User: The target is a Sphingomonas RNA polymerase sigma factor 70 region 4 type 2 domain-containing protein: MDSVMNRDDIAARYRAAFQALPARTRTVFWLHCMLGRKISVVAQELTIPTVEVEDHLAAALVAIGSALDAQAVDAPVGE

The starting antibody Fv, numbered sequentially along each chain, is: VH: QVQLQESGPGLVKPSETLSLTCTVSGSSISSYNFHWVRQPPGKGLEGLGVIFLIDIEKYNSALMSRVTISKDNSKSQVSLKMSSLTAADTAVYYCARTYKYRGMDVWGQGTTVTVSS VL: DIQMTQSPSSLSASLGDRVTISCSASQGIKDVLNWYQQKPDGTVKLLIYYASNLASGVPSRFSGSGSGTDYTLTISSLQPEDIATYYCQQYYSEEFTFGGGTKLEIK

A model of the two together, with the target as the first chain:
Amino acid sequence: MDSVMNRDDIAARYRAAFQALPARTRTVFWLHCMLGRKISVVAQELTIPTVEVEDHLAAALVAIGSALDAQAVDAPVGE
Amino acid sequence: QVQLQESGPGLVKPSETLSLTCTVSGSSISSYNFHWVRQPPGKGLEGLGVIFLIDIEKYNSALMSRVTISKDNSKSQVSLKMSSLTAADTAVYYCARTYKYRGMDVWGQGTTVTVSS
Amino acid sequence: DIQMTQSPSSLSASLGDRVTISCSASQGIKDVLNWYQQKPDGTVKLLIYYASNLASGVPSRFSGSGSGTDYTLTISSLQPEDIATYYCQQYYSEEFTFGGGTKLEIK
């Protein structure tokens, strides 16, 4: 319950999964989910198509996804 | 409904360490980013730092030697520690969350911390 | 680091007036900017996200505009409950810098 192992293990898995992402996928995930840039802005900044940004986000969610709250990983309608 | 509530001591002495807790109800914290923001009397909002959903922290560069932010997913809590307090650290302290590009869409009510002998 | 400059720092206006508040960034932030309202009791709420999107529950008299380095919050017809301090915030960089605030009073 108050076990450091339970909290640290979950946090360590998130951190490790993030660090293990391919470099472009990691950058896309950081810009979109942590810095809050819209997909179109990420595409412009990285000079790649929006479909490629979406593919990177899908790959990141697969790699990290079961460790995230299901409510938080659902995309809002209209994005 | 999601609510954030700050708690901690209202009065602390100089040189001590401030410990604040932001308790999140109505949602888990694992998929959100959480910020601590303060406001000294008569002044504006100042960001202290953020803990990201992937458990990485970034801090205000002017304060980074004194500030630590952590979270406990099992307790739905986000914590702030700030060492070496002075009177200049007297402020209202807020926690807030972000989700992607939606800004700080949920704020706590704020808790007043006074640093005084 | 990205500096955010708000102007004016304070202003007085009459009920029904159109009010504009400016926010300037030290470099381009690609519309990654929020506006917040802080009521006199200290409560803070999001008004505008991503430069121009109205947050849920915010009255339509509020709007945001701008691009690049220069952004504006507009209240089309000032109401008594709009007495507050308004803050812009960039979140293009990891520092998430706030502007200095604009205190709005009714004269």
């Amino acid at each position: 319950m108050d076990s450091v192992m339970n909290r640290d293990d979950i946090a360590a898995r998130y951190r490790a999964a993030f660090q293990a992402l391919p470099a472009r996928t990691r950058t896309v995930f950081w810009l979109h989910c942590m810095l809050g840039r819209k997909i179109s802005v990420v595409a412009q900044e990285l000079t790649i198509p929006t479909v490629e940004v979406e593919d990177h986000l899908a790959a990141a969610l697969v790699a990290i996804g079961s460790a995230l709250d299901a409510q938080a990983v659902d995309a809002p309608v209209g994005e | 409904q999601v609510q954030l509530q700050e708690s901690g001591p209202g009065l602390v002495k100089p040189s001590e360490t401030l410990s604040l807790t932001c308790t999140v109800s109505g949602s888990s914290i694992s998929s959100y980013n959480f910020h601590w923001v303060r406001q000294p009397p008569g002044k504006g909002l100042e960001g202290l730092g953020v803990i990201f959903l992937i458990d990485i922290e970034k801090y205000n560069s002017a304060l980074m030697s004194r500030v630590t932010i952590s979270k406990d997913n099992s307790k739905s809590q986000v914590s702030l520690k700030m060492s070496s307090l002075t009177a200049a650290d007297t402020a209202v302290y807020y926690c807030a969350r972000t989700y992607k590009y939606r800004g700080m869409d949920v704020w706590g009510q704020g808790t007043t911390v006074t640093v005084s002998s | 680091d990205i500096q955010m400059t708000q102007s004016p720092s304070s202003l007085s206006a009459s009920l029904g007036d159109r009010v504009t508040i400016s926010c300037s960034a030290s470099q381009g932030i690609k519309d990654v900017l929020n506006w917040y309202q802080q009521k006199p009791d200290g409560t803070v709420k999001l008004l505008i996200y991503y430069a121009s999107n109205l947050a849920s529950g915010v009255p339509s008299r509020f709007s945001g505009s701008g691009s690049g380095t220069d952004y504006t919050l507009t209240i089309s017809s000032l109401q008594p409950e709009d007495i507050a301090t308004y803050y812009c915030q960039q979140y293009y960089s990891e520092e998430f810098t706030f502007g200095g605030g604009t205190k709005l009073e009714i004269k």

Advisor: Every structure and binding effect here, however plausible, is computed rather than measured.

User: What does heavy-chain K100R in CDR-H3 do?

Advisor: It is predicted to be harmless, with no clear gain, so the start remains the reference. Lysine rests against target H32 and C33. Arginine adds a hydrogen bond to H32 but leaves C33, apparently an even trade.

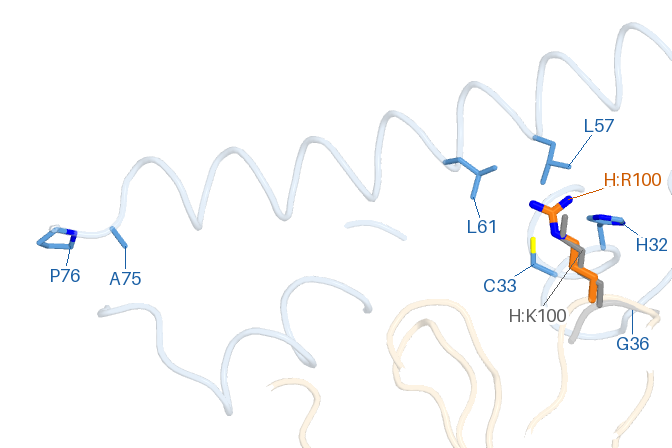
Heavy-chain K100R near target H32 and C33, with the old side chain gray, the new one orange and target residues blue. Dashes in these pictures mark polar contacts in a single prediction; the text counts only contacts that most of the models share.

User: And its neighbor, heavy-chain Y99V?

Advisor: This mutant comes out level in the prediction and is not kept. Tyrosine touches target A72 and hydrogen-bonds to its backbone, while valine makes no lasting contact. Those interactions seem dispensable.

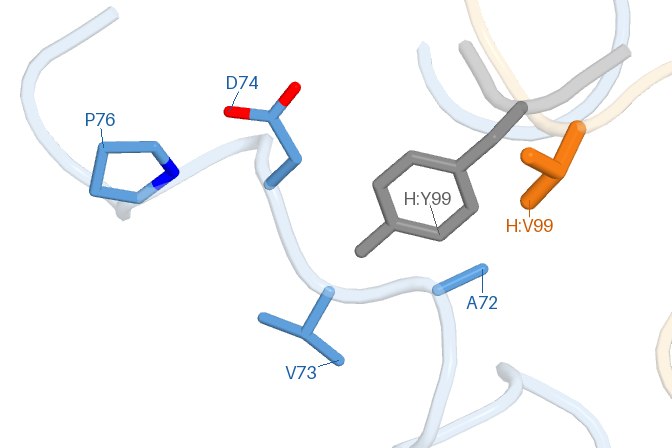
Heavy-chain Y99V with target A72, V73, D74 and P76.

User: What about heavy-chain I54V in CDR-H2?

Advisor: It is computed to be favorable and becomes the reference. Valine keeps isoleucine's hydrophobic contacts with target F18, F29 and M34. Heavy-chain S30 now hydrogen-bonds to target Y14, and heavy-chain L53 reaches target F29, so the smaller side chain may let its neighbors settle closer.

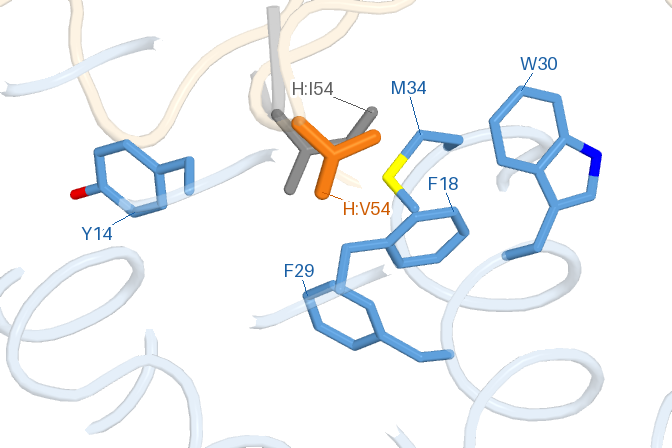
Heavy-chain I54V with target Y14, F18, F29 and M34.

User: How does heavy-chain I56T fare?

Advisor: It is predicted to destabilize the complex severely and is dropped. Isoleucine lies against target F18 and W30, and a smaller, polar threonine probably suits those aromatic rings poorly. The mutant has no reliable modelled pose, so its contacts are unknown.

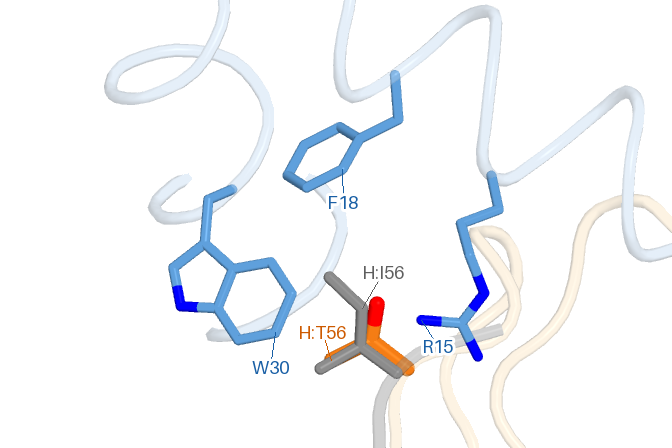
Heavy-chain I56T with target R15, F18 and W30.

User: What happens with light-chain E94D in CDR-L3?

Advisor: The prediction puts it ahead, and it joins I54V in the reference. Glutamate hydrogen-bonds to target W30 and leans on L35, whereas the shorter aspartate only grazes L35. Meanwhile, light-chain K30 gains contact with target V41, and light-chain V32 with target G36 and R37. The benefit may come from this closer seating of CDR-L1.

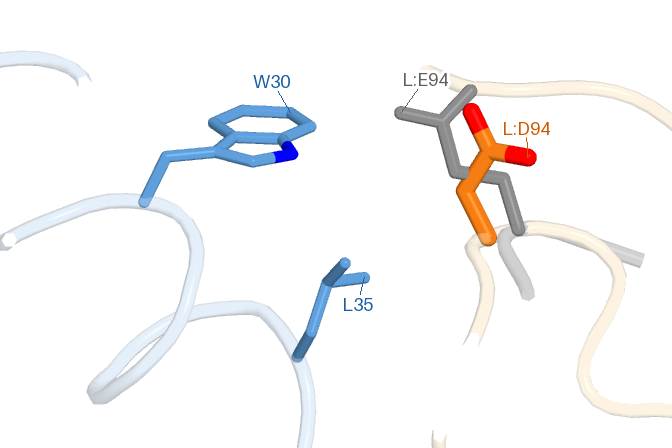
Light-chain E94D with target W30 and L35.

User: And light-chain K30Y in CDR-L1?

Advisor: It is predicted to diminish binding sharply, so lysine stays. Both side chains touch target V41, but only lysine forms a salt bridge with target E45. The positive charge likely matters beside this acidic residue.

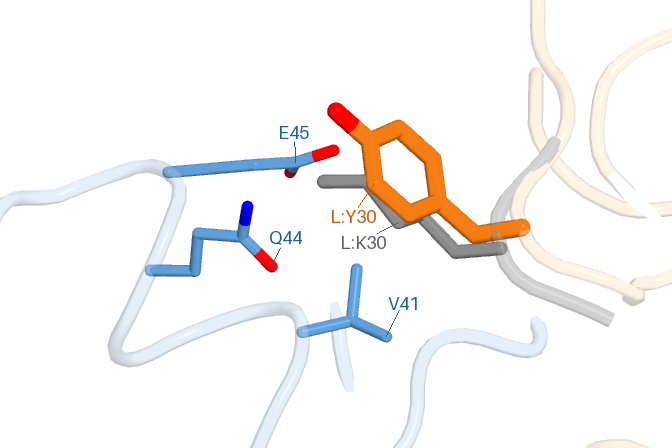
Light-chain K30Y with target V41, Q44 and E45.

User: What does light-chain Y92N do in CDR-L3?

Advisor: It comes out far behind in the prediction and is set aside. Tyrosine lies against target R37 and E45, hydrogen-bonding to E45 and, through its own backbone, to R37. Asparagine keeps the backbone bond and adds another to R37, but loses the packing and E45. Light-chain K30 also slips off target V41, and light-chain V32 off target G36 and R37.

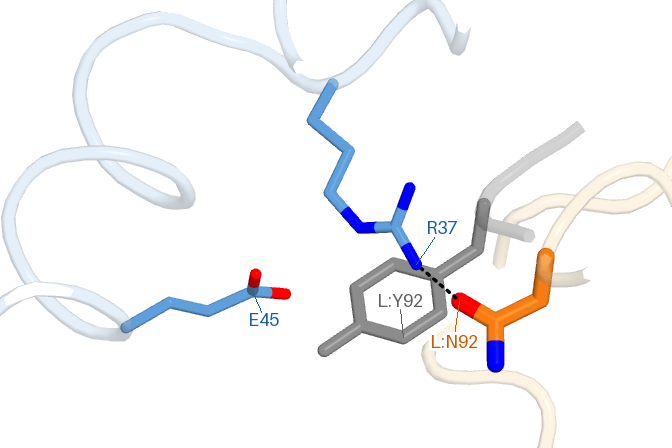
Light-chain Y92N with target R37 and E45.

User: What about light-chain Y92S?

Advisor: This is computed to be strongly unfavorable, and tyrosine stays. Serine retains only the backbone bond to target R37, and the same CDR-L1 contacts disappear. Its hydroxyl presumably sits on too short a side chain to reach target E45.

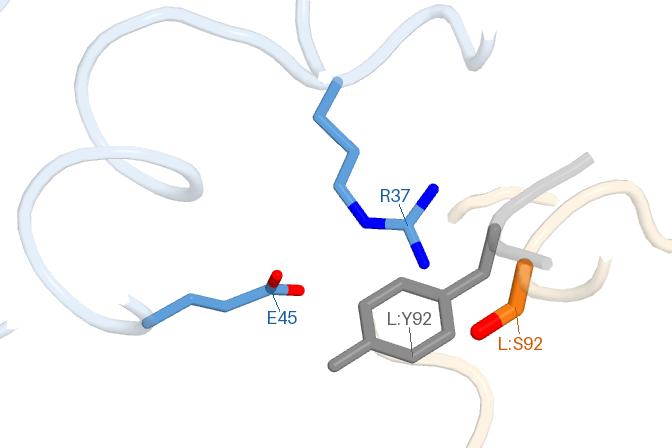
Light-chain Y92S with target R37 and E45.

User: How does heavy-chain Y101D in CDR-H3 turn out?

Advisor: It is predicted to be very harmful and is discarded. Tyrosine spans target H32, G36 and K38, while aspartate touches only G36. The pose shifts and CDR-L1 loses contacts. Despite the positive target K38 nearby, a negative charge seems no substitute for the ring's broad surface.

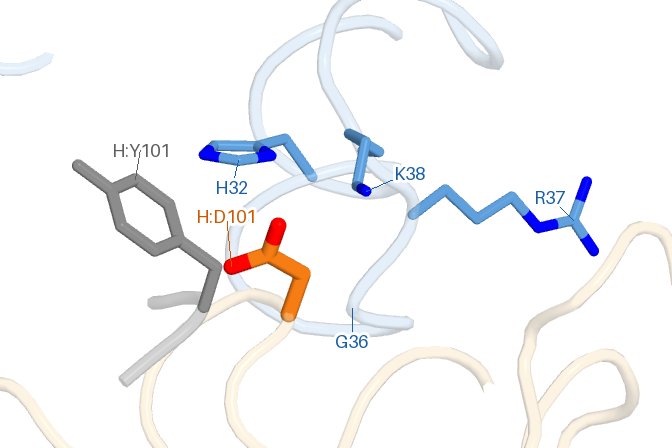
Heavy-chain Y101D with target H32, G36, R37 and K38.

User: And heavy-chain R102Y, next door?

Advisor: This mutant falls behind in the prediction, so arginine remains. Neither side chain holds a stable contact with the target, leaving no direct explanation. The effect may be indirect, since light-chain V32 and Y91 both lose interactions with target G36.

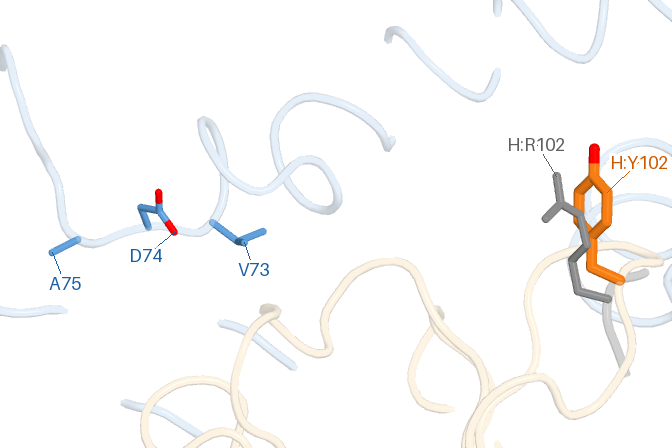
Heavy-chain R102Y with target V73, D74 and A75.

User: What happens with light-chain Y92H?

Advisor: It is computed to be unfavorable, though less so than asparagine or serine, and is not adopted. Histidine keeps the backbone bond to target R37 but loses tyrosine's packing and its bond to target E45. Light-chain V32 stays on R37 this time, so a flat ring may preserve part of the local arrangement.

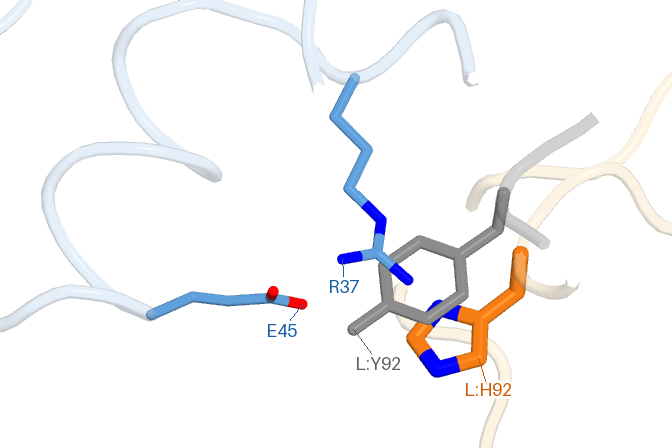
Light-chain Y92H with target R37 and E45.

User: What about heavy-chain L53F in CDR-H2?

Advisor: It is predicted to diminish binding, and the reference is unchanged. Leucine contacts target M34 and L68. Phenylalanine keeps M34 but trades L68 for F29 and C33, while heavy-chain S30 loses its packing against target Y14. The larger ring may nudge neighboring residues out of place.

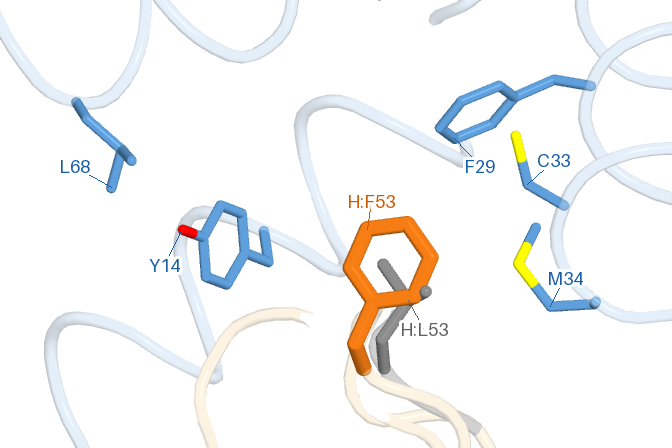
Heavy-chain L53F with target Y14, F29, C33, M34 and L68.

User: How does light-chain Y92I fare?

Advisor: The complex is predicted to be greatly destabilized, so tyrosine stays. Isoleucine holds only the backbone bond to target R37, giving up target E45 and the same CDR-L1 contacts as serine. Hydrophobic bulk alone apparently cannot replace a long, flat ring with a polar tip.

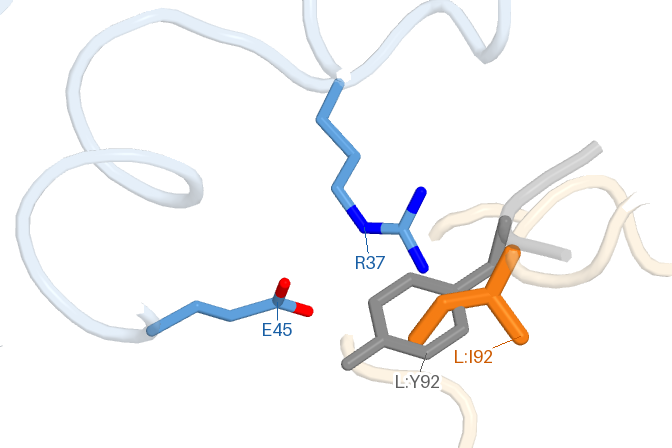
Light-chain Y92I with target R37 and E45.

User: And heavy-chain S30N in CDR-H1?

Advisor: It is predicted to boost binding and enters the reference. Both residues rest against target Y14, so that contact does not explain the gain. Elsewhere, heavy-chain N33 reaches target M34, heavy-chain Y99 meets target C33, and heavy-chain K100 forms a backbone-to-backbone hydrogen bond with C33. These may outweigh a lost bond between light-chain Y50 and the backbone of target K38.

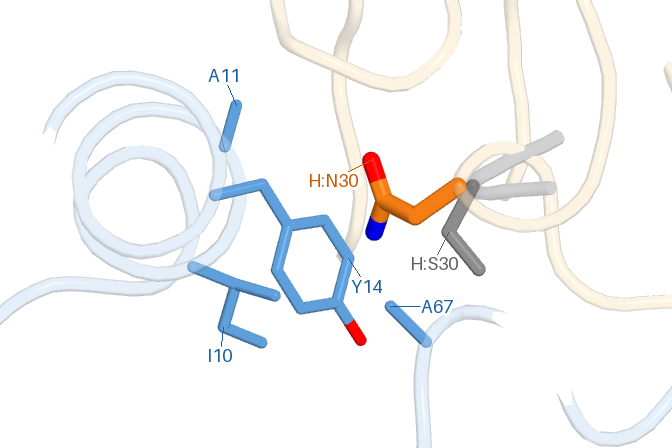
Heavy-chain S30N with target I10, A11, Y14 and A67.

User: What does light-chain Y91K in CDR-L3 do?

Advisor: It is predicted to be highly harmful and is left out. Tyrosine sits against target L35 and G36, with a backbone-to-backbone hydrogen bond to G36. Lysine merely brushes target M34, L35 and G36, and light-chain Y92 loses its packing against target E45. A flexible, charged side chain probably fits this nonpolar patch badly.

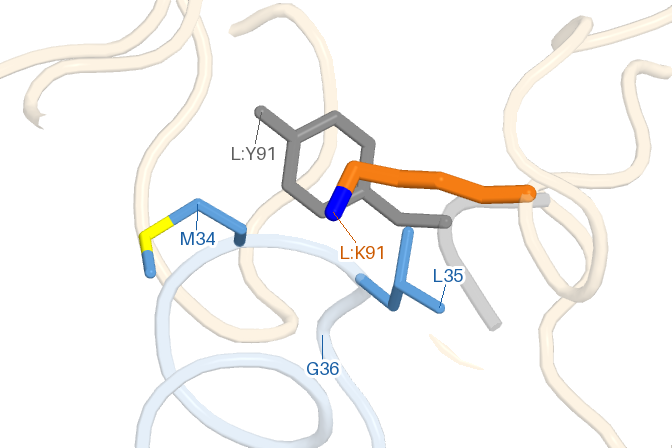
Light-chain Y91K with target M34, L35 and G36.

User: Which design is best overall?

Advisor: The one combining heavy-chain I54V and S30N with light-chain E94D. It comes out far ahead of the start in the prediction, with a confidently modelled interface.

Its sequence is: VH: QVQLQESGPGLVKPSETLSLTCTVSGSSINSYNFHWVRQPPGKGLEGLGVIFLVDIEKYNSALMSRVTISKDNSKSQVSLKMSSLTAADTAVYYCARTYKYRGMDVWGQGTTVTVSS VL: DIQMTQSPSSLSASLGDRVTISCSASQGIKDVLNWYQQKPDGTVKLLIYYASNLASGVPSRFSGSGSGTDYTLTISSLQPEDIATYYCQQYYSDEFTFGGGTKLEIK

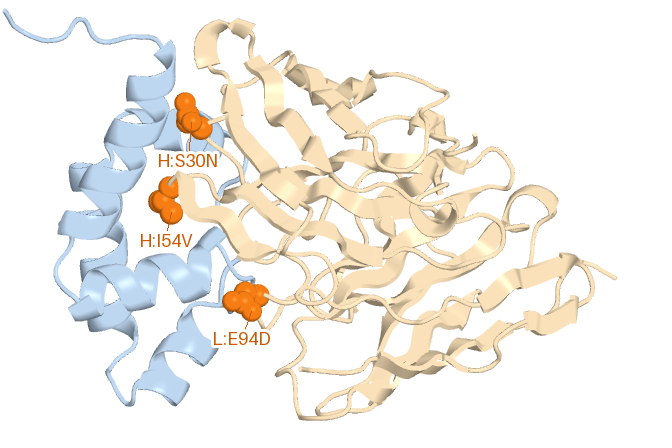
The final complex, with the target pale blue, the binder pale orange and side chains that differ from the start as orange spheres.

User: What does this target want from a binder?

Advisor: The predictions favor hydrophobic CDR-H2 side chains of the right size against target F18, W30 and M34: heavy-chain L53, V54 and I56. Around the target's L35 to K38 loop, they favor tyrosines at heavy-chain 101 and light-chain 91 and 92. Target E45 pairs with light-chain K30 and Y92. Asparagine at heavy-chain 30 and aspartate at light-chain 94 appear to help indirectly, while heavy-chain 99 and 100 tolerate the edits tried.

They disfavor replacing those three tyrosines, removing the charge at light-chain 30 or heavy-chain 102, enlarging heavy-chain 53 to phenylalanine, and putting a polar threonine at heavy-chain 56.